User: Which surface of this target does the binder cover? The target is a HIT domain-containing protein from Pseudomonadota, and the binder is a 70-residue minibinder.
Target sequence: MASINGFNLHERLAADTLSLGRSRLCELRLMNDSTWPWVILVPMRAGIGEIYQLDEADQQRLLWESSELSRGMMVLFAGDKMNVAALGNMVPQLHLHHIVRFEGDPAWPAPVWGKQAPVAYDDAGLARVREQLAPVVAKLQS
Starting binder sequence, the first baseline: NKSGKRLKVLMKLKTKEGEEVIIDRDLSGFSAEEVMEEQRKILRKYPNLNDKDLIELQAFALFAYELMRQ

Expert: It covers a groove-like strip built from two stretches of the target. One runs from E68 through R71, G72, V75 and L76 to the loop at A78 and G79, then D80. The other is a helix carrying R128, E131, Q132, P135, V136 and K139. The strip is greasy in the middle (V75, L76, P135, V136) and dotted with charges around it. The binder lays two helices there. Helix 1 brings M36, Q39, R40 and R44 towards V75, A78, G79 and D80; helix 2 brings D51, I55, Q58, L62, Y65, E66 and R69 along the rest. All of this, structures and outcomes alike, is computed by models, and no experiment has tested any of it.

User: I'm deciding whether to order the R40F + R44I + L62M mutant. Does it bind better or worse than the baseline?

Expert: In the baseline, binder R40 packs against target A78 and hydrogen-bonds to the backbone of G79. R44 hydrogen-bonds to the backbone of A78 and forms a salt bridge with D80. L62 sits among G72, V75, L76, P135 and V136. The prediction is far worse, so the baseline stays. The model settles on no trustworthy pose, so the new contacts are unknown. Losing two arginines that serve polar and charged partners probably hurts, but the three mutations can't be separated.

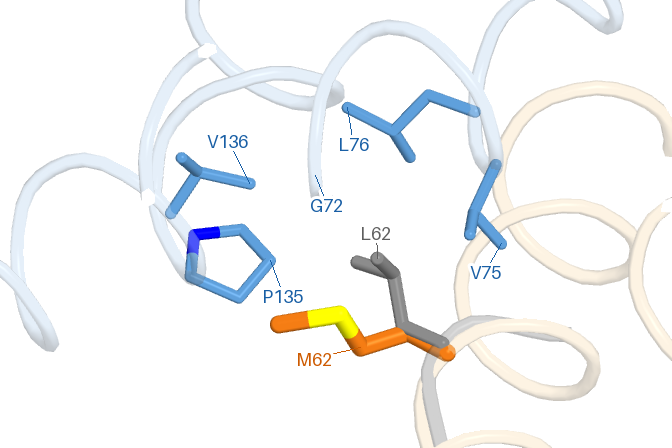
Binder L62M laid onto the earlier design's pose, old side chain gray and new one orange, with target G72, V75, L76, P135 and V136 in blue. In every panel, a dashed line is a polar contact in that particular model; the text follows the consensus of the predictions, so the two can differ.

User: Would you keep the R40I + L54N + E66W mutant or drop it?

Expert: R40 has the A78 and G79 contacts just described, L54 only grazes target Q132, and E66 forms a salt bridge with K139. Drop it: predicted binding suffers badly, and the baseline is unchanged. Again the model gives no reliable pose. Isoleucine and tryptophan carry no charge, so the links made by R40 and E66 are likely lost, though which mutation matters most is open.

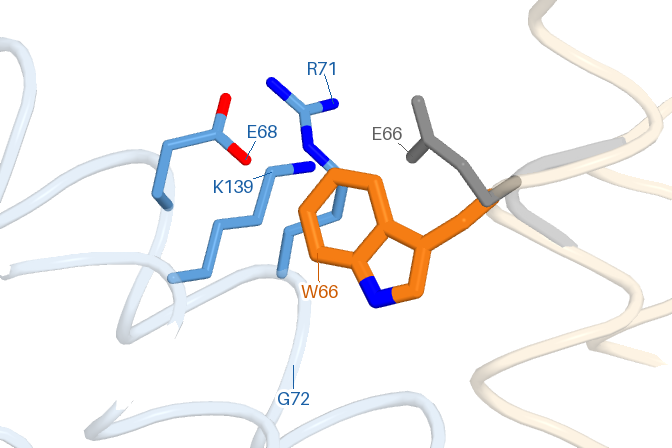
Binder E66W laid onto the earlier design's pose, with target E68, R71, G72 and K139.

User: Does binding rise after Y65D?

Expert: Y65, on helix 2, packs against target R71 and V75. Yes, it is predicted to rise, and Y65D joins the baseline. D65 still packs against both residues and adds a salt bridge with R71. Elsewhere, R44 now also packs on A78. An acid facing a basic residue is the likely reason, since this is the only mutation.

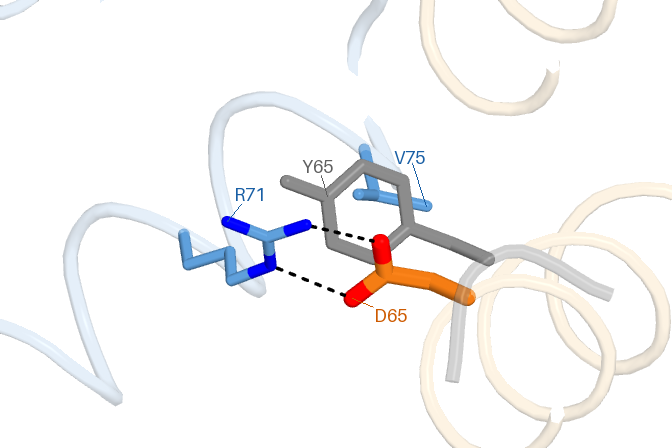
Binder Y65D with target R71 and V75.

User: I'm planning to introduce R44H. What happens to binding?

Expert: R44 now makes three kinds of contact: a hydrogen bond to the backbone of A78, packing on A78, and a salt bridge with D80. Binding is predicted to decrease, so R44 stays. H44 keeps both contacts with A78 but loses the salt bridge. Histidine is mostly uncharged near neutral pH, which probably makes it a poorer partner for D80.

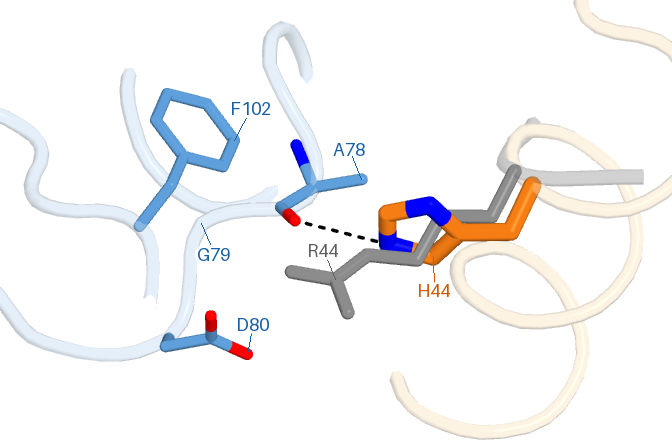
Binder R44H with target A78, G79, D80 and F102.

User: Is the L43I mutant a stronger binder?

Expert: L43 is on helix 1 and packs on target A78. No, it is expected to bind about as well, and the baseline keeps L43. I43 packs on A78 too. The two side chains are similar in size and equally greasy, which fits the flat result.

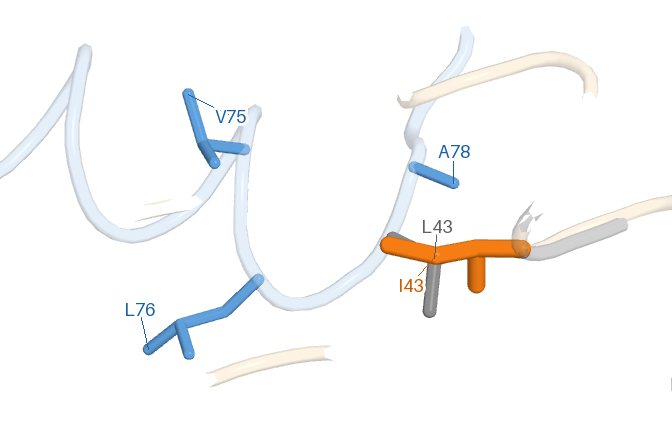
Binder L43I with target V75, L76 and A78.

User: What about D51P: better or worse than the baseline?

Expert: D51, near the start of helix 2, packs on target R128 and forms a salt bridge with it. The mutant is predicted to be far worse, so D51 stays. No pose is dependable enough to read contacts from. Proline has no charge to offer R128, which is a likely part of the loss.

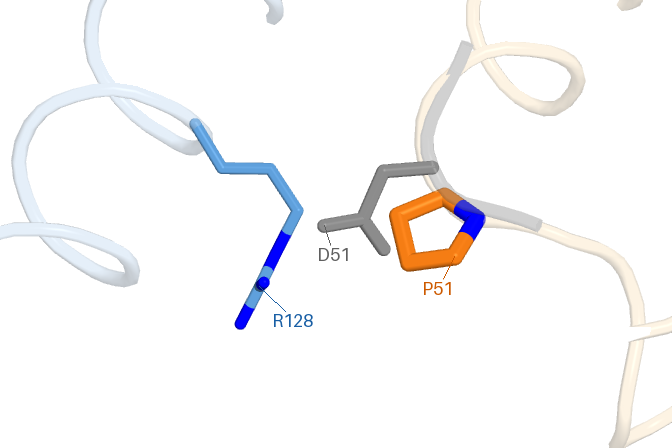
Binder D51P laid onto the earlier design's pose, with target R128.

User: Keep or drop the F30D + Q39V + A59R mutant?

Expert: None of the three old residues has a steady contact with the target in the current baseline; the hydrogen bond Q39 made to the backbone of V75 in the starting design is already absent. Keep it: binding is predicted to improve, and all three mutations join the baseline. D30 and V39 still make no lasting contact. R59 hydrogen-bonds to the backbone of E131 and packs on P135. I55 also reaches Q132, while L62 lets go of G72. R59 is the only replaced residue with new contacts, so it may contribute, but nothing here isolates it.

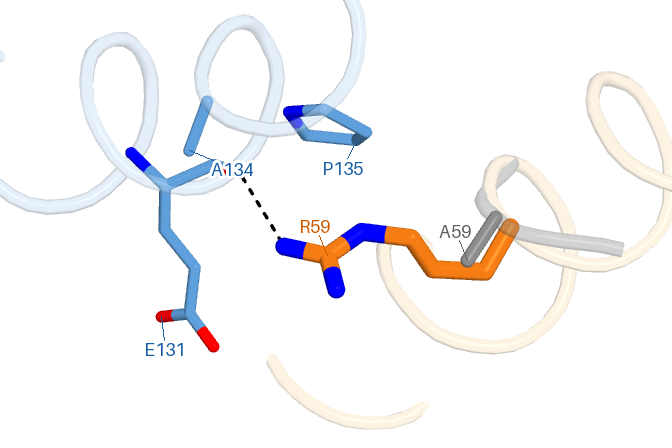
Binder A59R with target E131, A134 and P135.

User: Does binding rise after D51Y?

Expert: D51 still packs on R128 and holds it in a salt bridge. No, binding is predicted to fall a long way, and D51 stays. Y51 packs on R128 and E131 and hydrogen-bonds to E131, so it touches more residues than before. What it lacks is a negative charge for R128, the likeliest reason, though the contacts don't fully explain so large a drop.

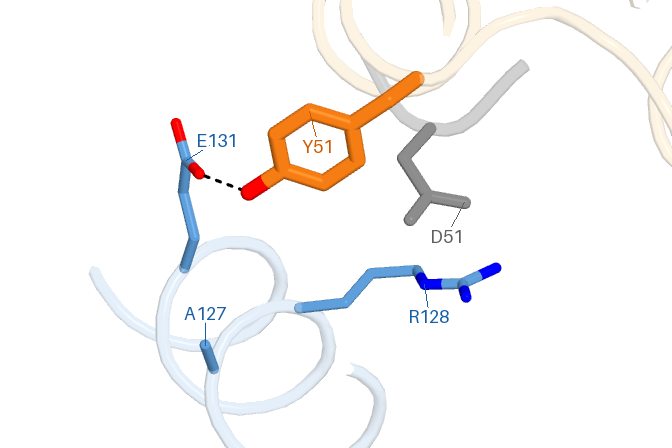
Binder D51Y with target A127, R128 and E131.

User: Suppose I introduce D51N + L54I + D65M. What happens to binding?

Expert: D51 pairs with R128, L54 only brushes Q132, and D65 packs on R71 and V75 while forming its salt bridge with R71. Binding is predicted to decrease sharply, so the baseline holds. The pose is too uncertain to assign new contacts. Asparagine and methionine are both neutral, so two acids facing target arginines disappear at once, a probable cause that can't be divided between them.

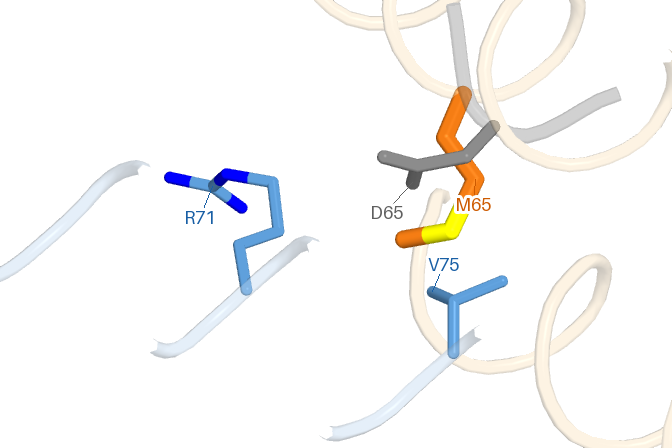
Binder D65M with target R71 and V75.

User: Is the S28N + R59Y + D65Y mutant a stronger binder?

Expert: S28 is in a loop with no steady target contact. R59 hydrogen-bonds to the backbone of E131 and packs on P135, and D65 has its packing and salt bridge. No, it is predicted to be a weaker binder, and the baseline stands. N28 touches nothing lastingly. Y59 keeps the hydrogen bond and packs on both Q132 and P135. Y65 packs on R71 and V75 without the salt bridge. L62 regains G72, and binder E66 now lies near target E68, a like charge. The lost charge pair at 65 is the plainest suspect, but the mutations came together.

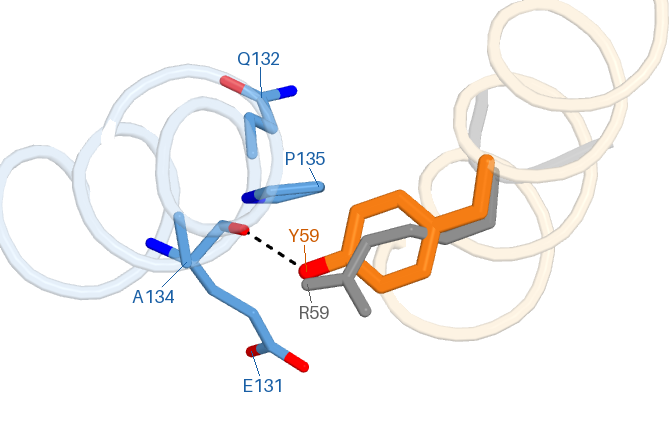
Binder R59Y with target E131, Q132, A134 and P135.

User: I could order M36F + R44E + D51V. Better or worse than the baseline?

Expert: M36 packs on target V75, R44 engages A78 and D80, and D51 pairs with R128. The prediction is far worse, with no change of baseline. No believable pose emerges. Glutamate would put a negative charge where R44 meets negative D80, and valine leaves R128 without its acid. Those are likely problems; the effect of M36F can't be judged from this mutant.

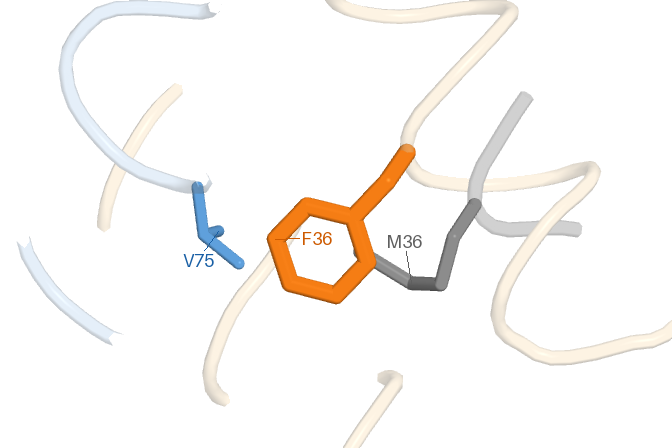
Binder M36F laid onto the earlier design's pose, with target V75.

User: Keep or drop L62S?

Expert: L62 sits mid-helix 2, packed against target V75, L76, P135 and V136. Drop it: binding is predicted to suffer greatly, and L62 stays. S62 makes only faint contact with V75 and L76, and none with P135 or V136. Serine is small and polar, so it probably fills this greasy spot poorly.

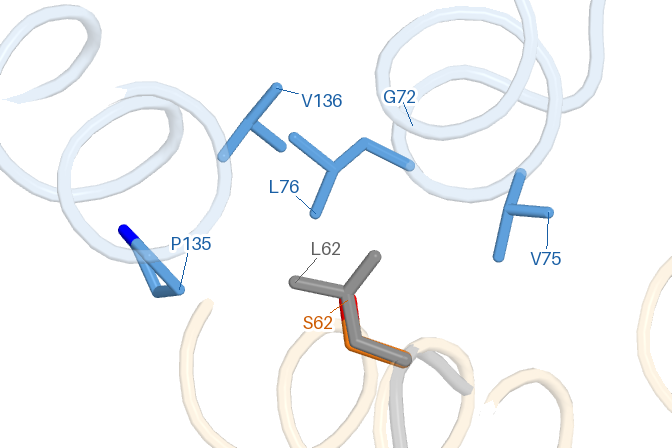
Binder L62S with target G72, V75, L76, P135 and V136.

User: Does binding rise after Q58L?

Expert: Q58 hydrogen-bonds to the backbone of target L76 and to Q132, and packs on both residues. No, it is predicted to fall steeply, so the baseline keeps Q58. No convincing pose shows what L58 touches. Leucine is similar in size but can't hydrogen-bond through its side chain, so losing those bonds is the likely reason.

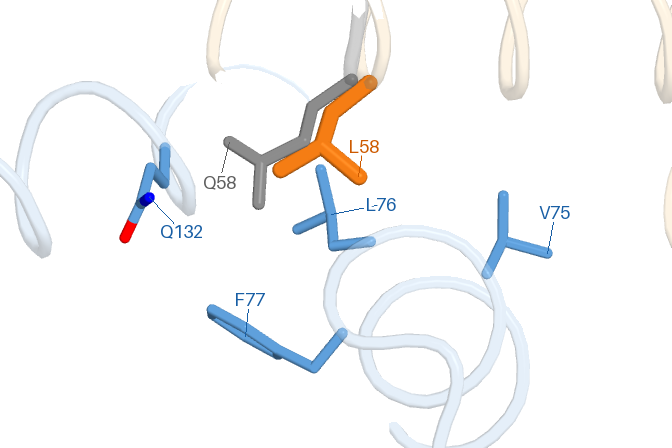
Binder Q58L laid onto the earlier design's pose, with target V75, L76, F77 and Q132.

User: If I introduce L62F, what happens to binding?

Expert: The old residue is the same leucine, packed on V75, L76, P135 and V136. Binding is predicted to stay put, and the baseline keeps L62. F62 packs on G72, L76, P135 and V136, trading V75 for G72. Nearby, E66 adds packing on K139 but comes close to like-charged E68. Phenylalanine is also large and greasy, which probably lets it serve about as well.

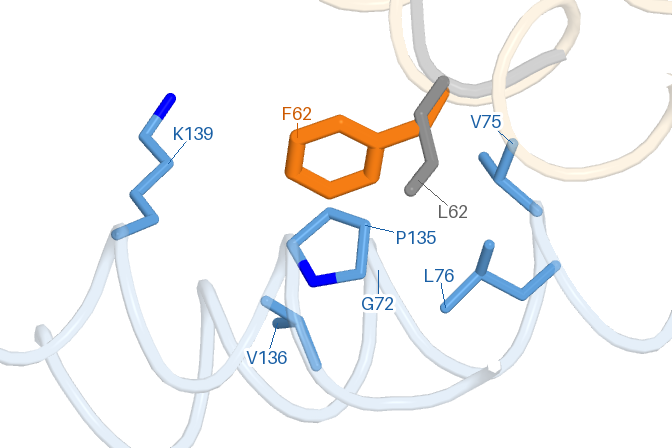
Binder L62F with target G72, V75, L76, P135, V136 and K139.

User: Is the R40L + L62W + D65G mutant a stronger binder?

Expert: R40 packs on A78, hydrogen-bonds to the backbone of G79 and, in this baseline, also forms a salt bridge with D80. L62 fills the greasy middle, and D65 pairs with R71. No, it is predicted to be a far weaker binder, and the baseline remains. The model offers no solid pose. Leucine and glycine remove the charges facing D80 and R71, a likely part of the damage; whether tryptophan fits at 62 stays unresolved.

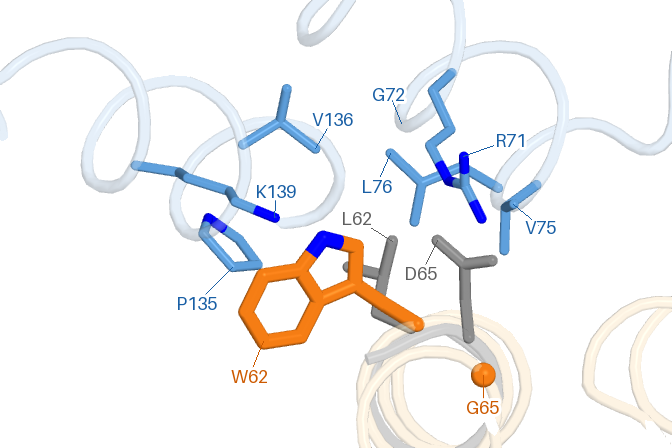
Binder L62W and D65G laid onto the earlier design's pose, with target R71, G72, V75, L76, P135, V136 and K139.

User: And R44V + E66L + R69H: better or worse than the baseline?

Expert: R44 holds A78 and D80, and E66 pairs with K139. R69 packs on R71 and forms a salt bridge with E68, though it also lies near like-charged R71 and K139. The prediction is far worse, so the baseline is kept. V44 merely grazes A78, L66 has no steady contact, and H69 just reaches R71. R40 gains a hydrogen bond to the backbone of A78. Three salt bridges vanish together, which probably outweighs that gain, but their shares are unknown.

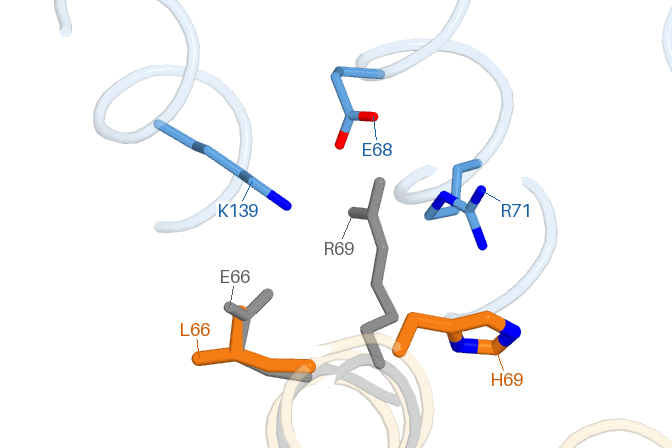
Binder R69H and E66L with target E68, R71 and K139.

User: Would you keep I55M + Q58M + D65Y?

Expert: I55 packs on E131 and Q132, Q58 hydrogen-bonds to Q132 and the backbone of L76, and D65 pairs with R71. Drop it: predicted binding suffers severely, and the baseline is unchanged. Without a trusted pose, the new contacts can't be read. Methionine can't replace glutamine's hydrogen bonds, and tyrosine has no charge for R71. Both probably count, while I55M can't be judged alone.

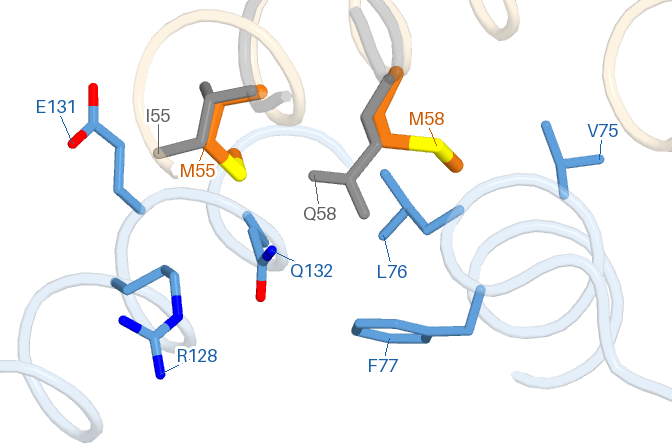
Binder Q58M and I55M laid onto the earlier design's pose, with target V75, L76, F77, R128, E131 and Q132.

User: Does binding rise after R44K + N50L + D51P?

Expert: R44 has its usual contacts with A78 and D80, N50 is a loop residue with no steady contact, and D51 pairs with R128. No, it is predicted to fall, and the baseline stays. K44 keeps the packing on A78 and the salt bridge with D80 but loses the hydrogen bond to the backbone of A78. L50 touches nothing steadily, and P51 scarcely meets R128. R40 picks up a hydrogen bond to the backbone of A78. The missing acid at 51 is a likely contributor, not an isolated cause.

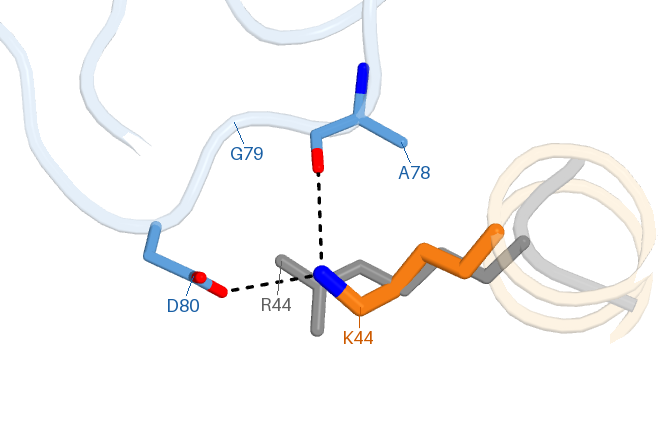
Binder R44K with target A78, G79 and D80.

User: So which design ends up as the best, and what does it look like?

Expert: The best is the baseline carrying F30D, Q39V, A59R and Y65D, predicted to bind far better than the starting design.
Final binder sequence: NKSGKRLKVLMKLKTKEGEEVIIDRDLSGDSAEEVMEEVRKILRKYPNLNDKDLIELQRFALFADELMRQ

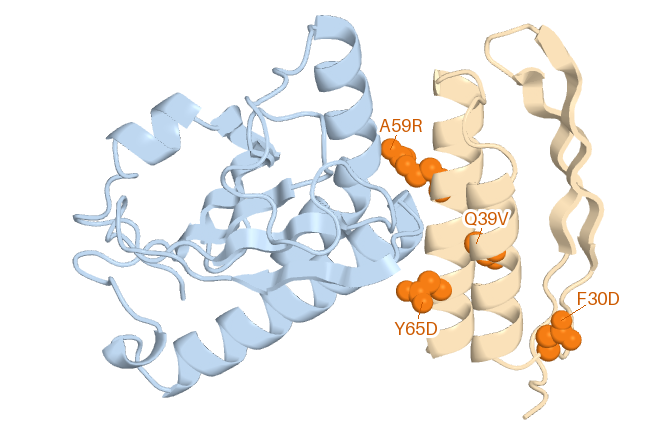
The whole final complex, target pale blue and binder pale orange, with the side chains that differ from the start as orange spheres.

User: What does this target want from a binder?

Expert: The predictions favor charges matched to the target's own, around a greasy center. At 51 and 65, they favor an acid, facing R128 and R71. Every neutral replacement tried at 51 comes out worse, alone or in company, and Y65D alone gives a gain.

At 44, arginine looks best because it serves both D80 and the backbone of A78. Histidine alone is worse; the other replacements, lysine included, fail only in combinations. Arginine at 40 has a similar role, and E66 and R69 pair with K139 and E68, but those three are tested only alongside other mutations, so their individual weight is uncertain.

At 62, the center wants a large greasy side chain: leucine and phenylalanine are predicted to be about equal, while serine is far worse. At 58, glutamine's hydrogen bonds seem hard to replace, since leucine alone is far worse. At 43, leucine and isoleucine look interchangeable. R59 is a promising addition beside E131 and P135, though its share of the gain is unproven.

What to avoid, on these predictions, is swapping a paired charge for a neutral residue, putting a greasy side chain at 58, or a small polar one at 62. Nor is touching more residues enough: Y51 does that and is still predicted to be far worse.